# Side-chain choices in a minibinder for a DUF695 protein

The target was a DUF695 domain-containing protein from Gammaproteobacteria.

Target sequence: MDIEAADTASWNIAESKVNGQPSIIRYRPDLHFLLGDKNYPKNLTIFWDYEYSDSSGMPSNTLSEEMRQFEDAIVPILDIDRLAIFVFAYTVNGTREWHFYTNDINAVGERINSALSSLPKFPIEMQVETDADWTKLREVYELCS

Starting binder sequence: MVDASELSEEEKEELRRRYRERLERRRRNRSIFEAALELSSDTVIVFGRVNGRFYGMVFPVER

Structure prediction before any mutation:
């Protein structure tokens, strides 16, 4: 079964509260068939921490546009040959996280380094954890379904 | 993504510091995932930018 490209896939938005502050999850609702897939045992999380002046913990319109520029630069590149499956983005309390599942962290890193080499230095950090059971996307489905 | 073995001890310690800071932030803001902890991994790979490129270093998972 082919995995639909991230840029043509359906995306859902859910909003909730964390310690009284808004949180937003934008996620792909159609990946139940992929949960626990052996070809994608690693969760890649990209973090962007930002300052905010209001009580919402959400990025300003200007910052949101920078984040969109970042996302537009990396998501299509990581999606080539479905190297990394973009599954959800989570925004809360001055942090946005982009979550992907992959198996080849060296290829992911090289594509990210290449894609960002000509762009402003976005203040991102990245982590990879083994998540063979796809527990992070399972939790999103349990909370948002 | 280049293995962190080429990094200086100072650069490795900076990645360790970033991991600790990330852990503290996640503990404070872990509301969405509090009901289902990530317990399937013993290690995490943390990537930091050094000279414009991301390098990964392996850490034991602390919960």
């Amino acid at each position: 079964m082919d995995i639909e490209a991230a840029d043509t896939a359906s995306w859902n938005i859910a909003e909730s509260k964390v310690n009284g502050q808004p949180s937003i999850i934008r996620y792909r609702p159609d990946l139940h068939f992929l949960l626990g897939d052996k070809n994608y045992p690693k969760n890649l999380t990209i973090f962007w921490d930002y300052e905010y002046s209001d009580s919402s913990g959400m990025p300003s319109n200007t910052l949101s546009e920078e984040m969109r520029q970042f996302e537009d630069a990396i998501v299509p590149i990581l999606d080539i040959d479905r190297l990394a499956i973009f599954v959800f983005a989570y925004t809360v309390n001055g942090t946005r996280e982009w979550h992907f599942y992959t198996n080849d962290i060296n290829a992911v890193g090289e594509r990210i380094n290449s894609a960002l080499s000509s762009l402003p230095k976005f203040p991102i950090e990245m982590q990879v954890e083994t998540d063979a059971d796809w527990t992070k996307l399972r939790e999103v489905y349990e909370l948002c379904s | 993504m280049v293995d962190a073995s080429e990094l200086s001890e100072e650069e490795k310690e900076e990645l360790r510091r970033r991991y600790r800071e990330r852990l503290e932030r996640r503990r404070r803001n872990r509301s969405i995932f509090e009901a289902a902890l990530e317990l399937s991994s013993d290690t995490v790979i943390v990537f930091g930018r050094v000279n414009g490129r991301f390098y990964g270093m392996v850490f034991p998972v602390e919960r």

Structures and outcomes were computed rather than measured, so each effect on binding reflects how a model judged a predicted interface.

## The binder's helices, loops and strands

The first candidate changed A to R at position 35, in the binder's second helix. The starting design could not be placed reliably on the target, so A35 had no assignable partners. The mutation was predicted to be neutral. Placement remained uncertain with arginine, and the start stayed the best design so far.

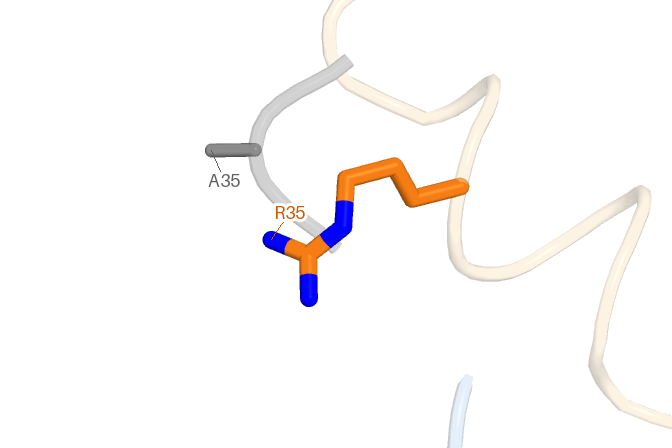
A to R at position 35, with the old binder laid onto the new pose, the old side chain gray and the new one orange; target residues, blue in close-ups, are too distant to be drawn here. These views use one predicted model apiece and draw its polar contacts as dashes; the discussion ignores those that don't recur across predictions.

At the binder's N-terminus, M to Y at position 1 replaced a loop residue whose contacts were likewise unknown. It was expected to neither help nor hurt. The aromatic ring brought no defined binding mode, and methionine was kept.

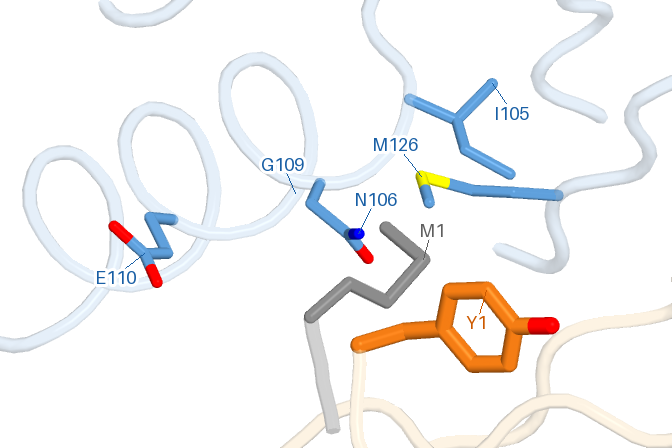
M to Y at position 1, with target I105, N106, G109, E110 and M126.

Another candidate combined R to A at position 22, A to K at position 35, I to R at position 45 and F to N at position 47. The original residues, spread over both helices and the first strand, had no dependable contacts. This binder was predicted to bind worse, and its placement was still unresolved. Putting polar side chains at hydrophobic strand positions may have been costly, but no single mutation could be blamed.

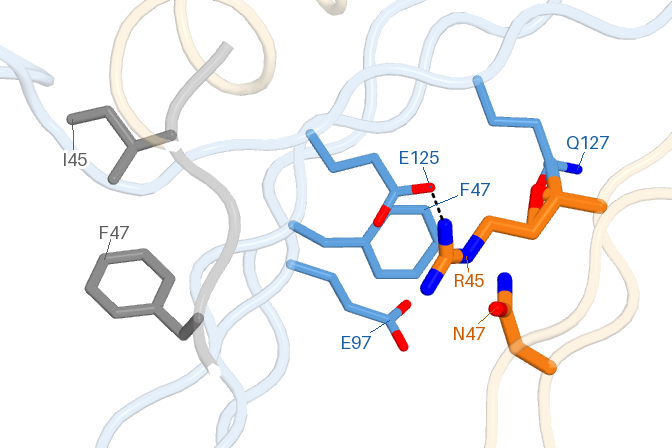
F to N at position 47 and I to R at position 45, with the old binder laid onto the new pose beside target F47, E97, E125 and Q127.

A different set joined R to F at position 22, N to L at position 29, S to R at position 40 and R to S at position 53, again at sites without known partners. Together they were predicted to be neutral. No trustworthy pose emerged, and the result could have concealed effects that cancelled one another.

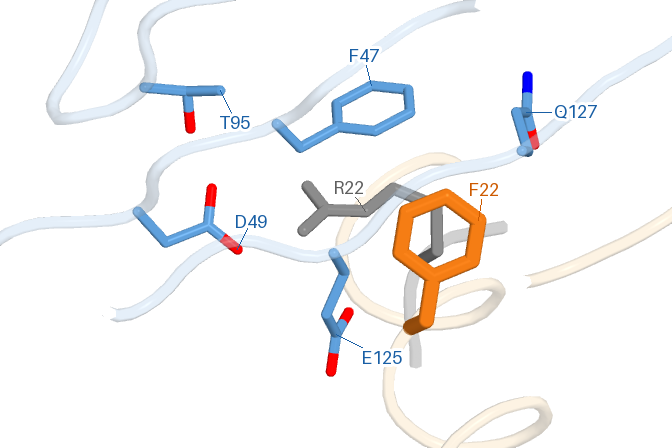
R to F at position 22, with target F47, D49, T95, E125 and Q127.

N to L at position 29 was then made alone, in the loop between the binder's helices, where the asparagine's contacts were undetermined. The mutation was expected to reduce affinity. Leucine could not be located on the target either, so contacts offered no explanation, though it lacks the amide that lets asparagine form side-chain hydrogen bonds.

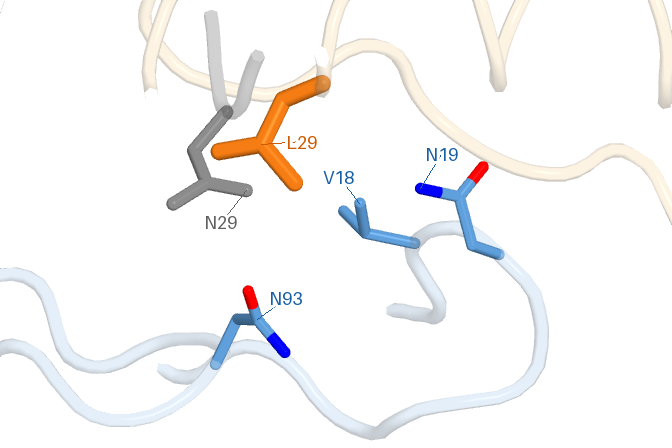
N to L at position 29, with target V18, N19 and N93.

In the first helix, R to M at position 22 exchanged an arginine of uncertain placement for a flexible, nonpolar residue. The predicted effect was neutral. This time, however, the complex had a readable pose, with binder M22 resting against target F47, E125 and Q127. That surface seemed able to accommodate a hydrophobic side chain, but the mutation was not carried forward.

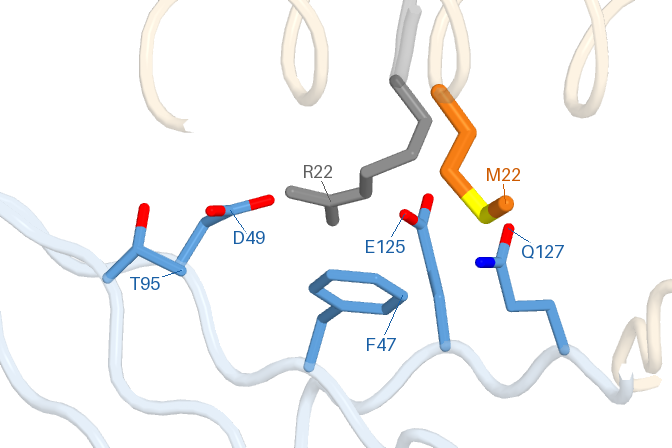
R to M at position 22, with target F47, D49, T95, E125 and Q127.

Further along that helix, R to I at position 28 removed another charge with no established partner. Affinity was expected to stay about the same. The binder's position on the target was unclear with isoleucine too.

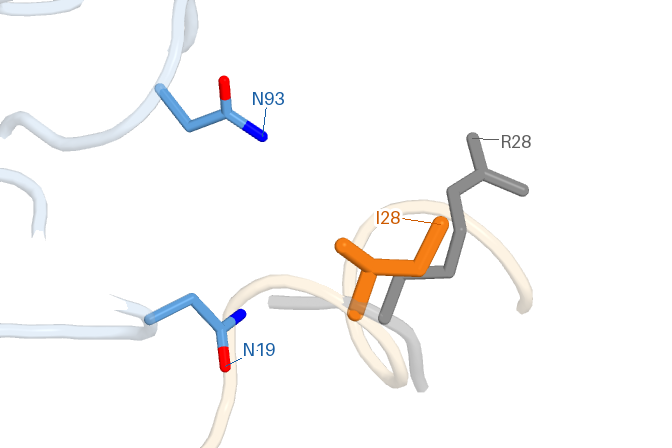
R to I at position 28, with target N19 and N93.

A to R at position 36 added a charge to the second helix, where the alanine's surroundings on the target were undefined. This candidate was predicted to bind no better and no worse. Arginine can pair with acidic residues, but there was no reliable pose to support such a pairing.

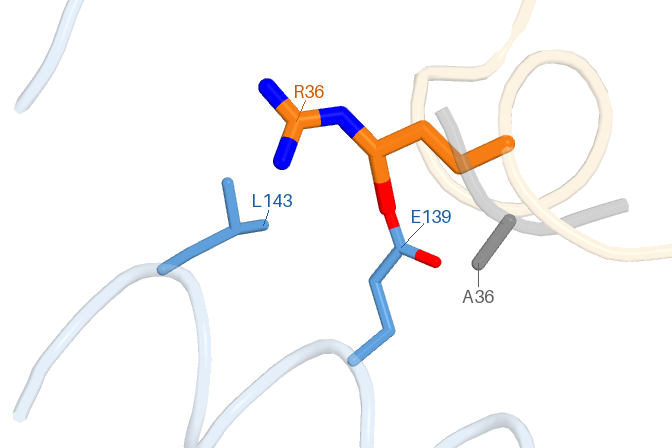
A to R at position 36, with target E139 and L143.

On the binder's first strand, I to N at position 45 replaced a branched hydrophobic residue whose contacts could not yet be read. The mutation was predicted to be neutral, and the complex stayed poorly defined. In so uncertain a background, tolerance of a polar residue said little about what the position could contribute.

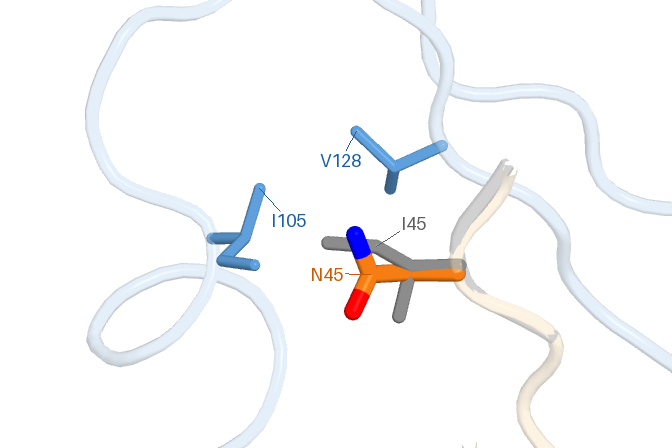
I to N at position 45, with target I105 and V128.

On the second strand, R to Q at position 53 shortened and neutralized a side chain with no assigned contacts. No appreciable change in affinity was expected. Glutamine left the pose unsettled, and the start remained the best design so far.

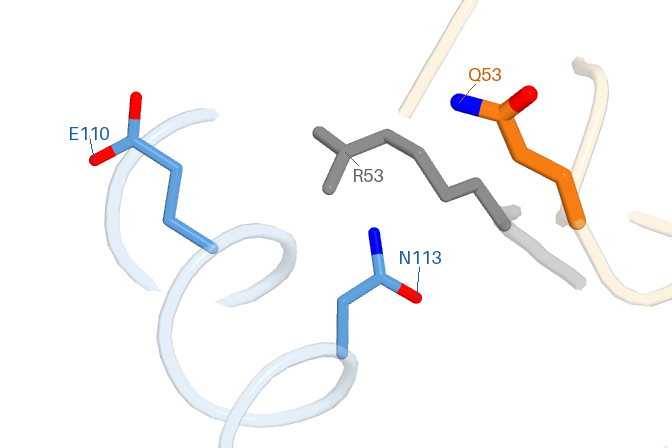
R to Q at position 53, with target E110 and N113.

The next candidate carried R to E at position 26, F to I at position 33, S to Y at position 41 and F to Q at position 54. None of the replaced residues had a securely modelled partner. The combination was predicted to be deleterious and gave no dependable pose. Charge reversal or the loss of aromatic bulk could have contributed, but their effects could not be separated.

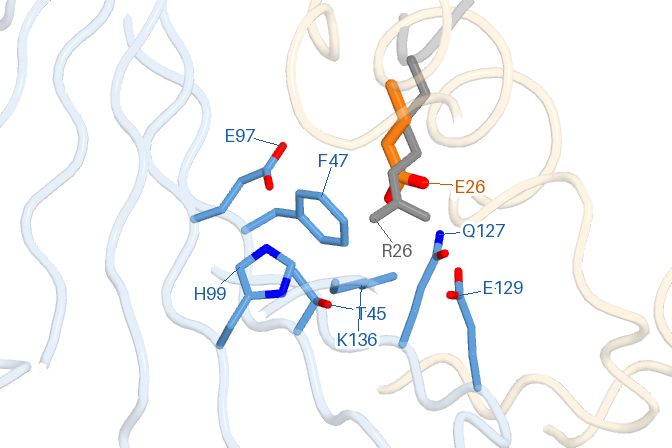
R to E at position 26, with target residues including F47, E97, H99, Q127 and E129.

## The connecting loop and the first helix

I to Q at position 32 altered the loop just before the binder's second helix, where isoleucine had no identifiable contacts. The mutation was predicted to be beneficial, and this candidate became the best design so far. The binder could now be placed on the target, yet its Q32 made no consistent contact there. Direct interactions therefore did not explain the gain; a polar residue may simply have suited this loop better.

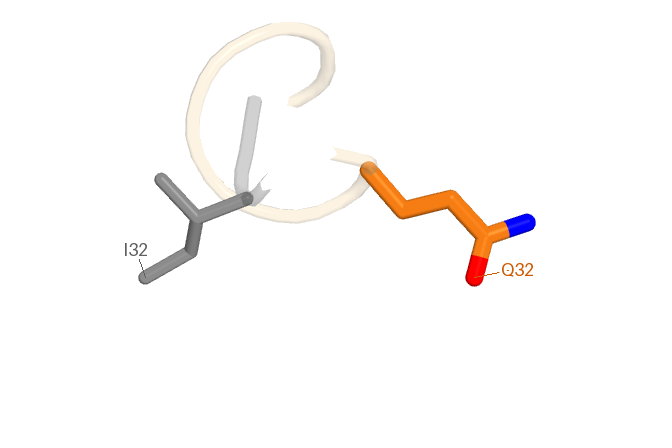
I to Q at position 32, with the old binder laid onto the new pose and no target residue near enough to be drawn.

With binder Q32 retained, R to Y at position 25 replaced a first-helix arginine that formed a salt bridge with target D49. The change was expected to hurt. The pose became uncertain again, suggesting that the charge pair had helped to position the helix. Tyrosine can donate a hydrogen bond, but it cannot balance the negative charge of an aspartate.

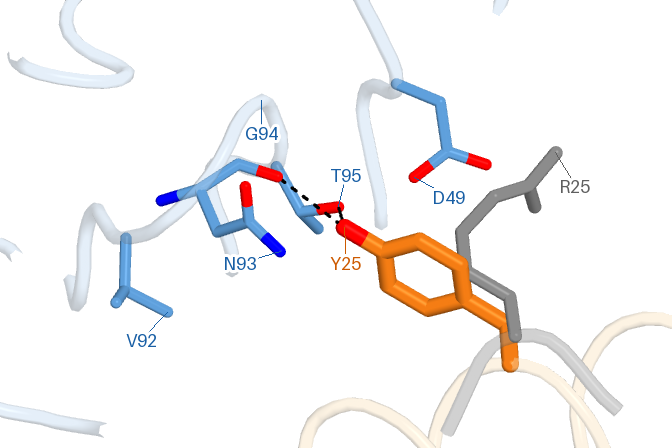
R to Y at position 25, with target D49, V92, N93, G94 and T95.

## The paired strands and the neighboring acidic patch

I to F at position 45 changed a binder residue whose backbone was hydrogen-bonded to that of target V128. It was expected to enhance affinity greatly, and it joined binder Q32 in the best design so far. F45 preserved the backbone bond and also reached target I105. Nearby, the backbone of binder M1 gained a hydrogen bond to target E110, binder V2 moved from target I105 to G109 and E110, and binder F47 lost its contact with target V128. The larger ring probably added hydrophobic packing beside the paired strands in this background, although the rearranged N-terminus may have shared in the effect.

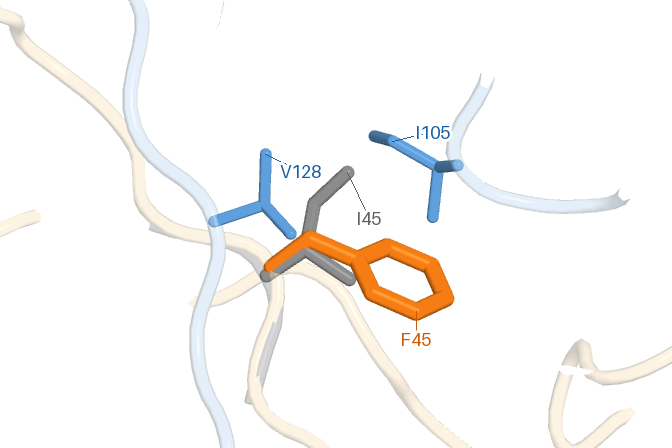
I to F at position 45, with target I105 and V128.

At the adjacent site, V to F at position 46 enlarged a side chain that only grazed target M126 and Q127. This candidate was predicted to bind far worse and was set aside. The new ring lay against target E125 and Q127, while binder F33 gained contact with target F88 and binder F47 with target V128. However, binder V2 lost its backbone hydrogen bond to target N106 and its packing against E110, and binder R26 no longer lay against target T95. Fitting the ring among these particular neighbors may have disturbed more than it added.

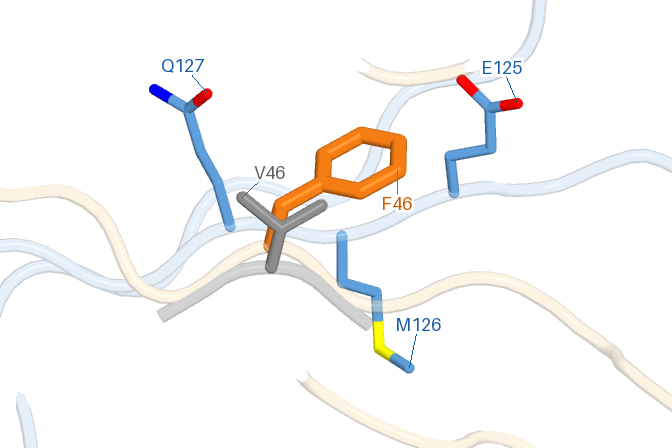
V to F at position 46, with target E125, M126 and Q127.

R to M at position 26 replaced a first-helix residue that lay against target F47 and T95, hydrogen-bonded to T95 and formed salt bridges with D49 and E97. The mutation was predicted to be strongly deleterious. Methionine kept only the contact with target F47. Binder R28 and N29 found new contacts with target N19 and V92, respectively, but binder E34, A36 and L39 lost theirs with target Y90, E139 and D131. A nonpolar chain could apparently stand in for the stem of arginine, but not for the charged tip that suited this acidic patch.

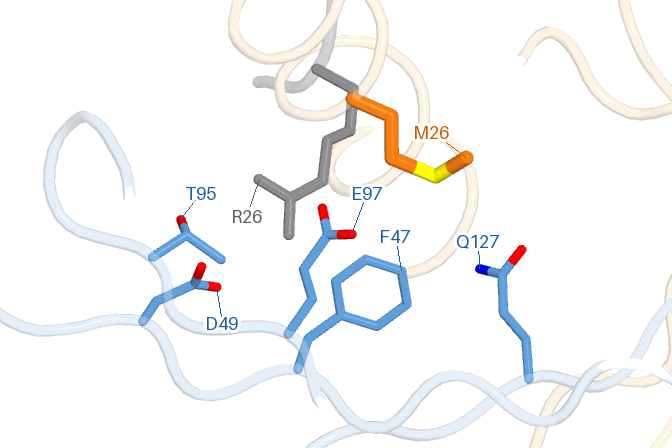
R to M at position 26, with target F47, D49, T95, E97 and Q127.

One candidate altered helix and strand together: R to Q at position 18, R to F at position 22, F to I at position 45 and V to F at position 46. Beforehand, binder R18 brushed target E125, while R22 lay against target F47 and formed salt bridges with D49 and E125. Binder F45 touched target I105 and paired with the V128 backbone, and binder V46 lightly met target M126 and Q127. The combination was predicted to bind better and became the best design so far.

Binder Q18 still only brushed target E125, whereas F22 covered target F47, E125 and Q127. Binder I45 kept the backbone bond but gave up target I105, and binder F46 leaned on target E125. In the loop, binder N29 gained hydrogen bonds to target T95 and the N93 backbone, and binder S31 traded packing against target V18 for a hydrogen bond to E97. Binder R26 lost its packing against target T95, and binder E34 its hydrogen bond to target Y90.

The set thus included a mutation predicted to hurt badly alone and reversed one predicted to help greatly. Perhaps the rings at binder positions 22 and 46 fitted together around target E125, or F46 was easier to accommodate beside the smaller I45. No variant isolated the cause, so the credit belonged to the combination.

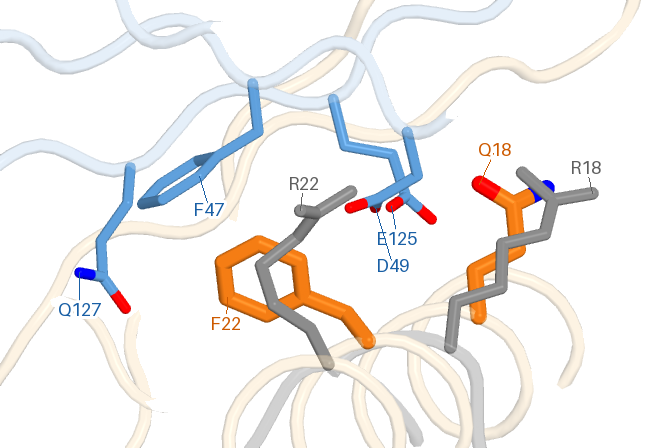
R to F at position 22 and R to Q at position 18, with target F47, D49, E125 and Q127.

## The target's hydrophobic surfaces

On that background, F to L at position 47 changed a binder strand residue that touched target I105, M126 and V128 and was hydrogen-bonded, backbone to backbone, with M126. The mutation was predicted to be neutral, so phenylalanine stayed. Leucine retained the backbone bond and the packing against target M126 but no longer reached I105 or V128, and binder V2 lost contact with target E110. Strand pairing and a moderately large hydrophobic side chain appeared to be sufficient here.

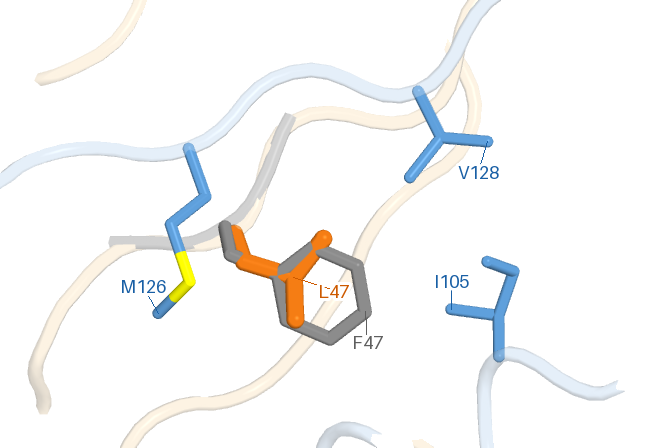
F to L at position 47, with target I105, M126 and V128.

In the second helix, F to M at position 33 replaced a ring nestled among target F88, Y90, K136, E139, V140 and L143. This mutation was expected to reduce affinity. Methionine reached only target F88, Y90 and L143. Binder N29 also lost its packing against target N93 and its bond to that residue's backbone, and binder S31 lost its bond to target E97. The broad, rigid ring probably spanned the target's sheet and helix more fully, steadying the neighboring binder loop as well.

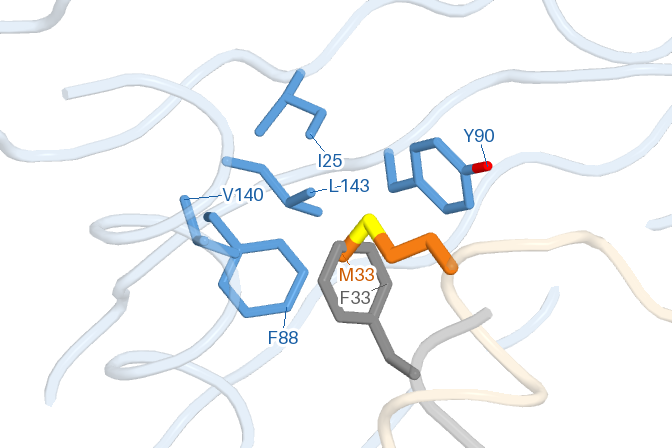
F to M at position 33, with the old binder laid onto the new pose beside target I25, F88, Y90, V140 and L143.

## The whole interface

The best design overall differed from the start by R to Q at position 18, R to F at position 22, I to Q at position 32 and V to F at position 46. It was predicted to bind far better than the start, and its interface was modelled with confidence.

Final binder sequence: MVDASELSEEEKEELRRQYREFLERRRRNRSQFEAALELSSDTVIFFGRVNGRFYGMVFPVER

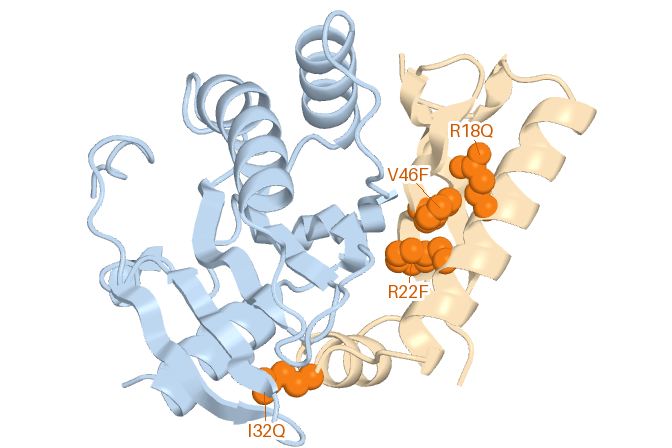
The whole final complex, with the target pale blue, the binder pale orange and the side chains that differ from the start shown as orange spheres.

The predictions favored a binder strand that paired through the backbones of positions 45 and 47 with target V128 and M126. Phenylalanine or leucine served at binder position 47, while binder F54 covered target I124 and M126. Aromatic bulk nearby depended on context: binder F45 was favored beside V46, whereas F46 was favored only in the company of Q18, F22 and I45. On the second helix, the preferred residue at position 33 was phenylalanine, filling the surface around target F88, Y90, V140 and L143.

At the acidic patch around target D49, the predictions favored arginine at binder positions 25 and 26. They also favored a polar connecting loop, and in the final design binder N29 hydrogen-bonded to target N93 and T95, binder S31 to target E97, and binder Q32 to target Y90. The changes to avoid, by the same predictions, were removing the positive charge at binder position 25 or 26, placing leucine alone at 29, giving up the ring at 33, and enlarging position 46 without adjusting the residues around it.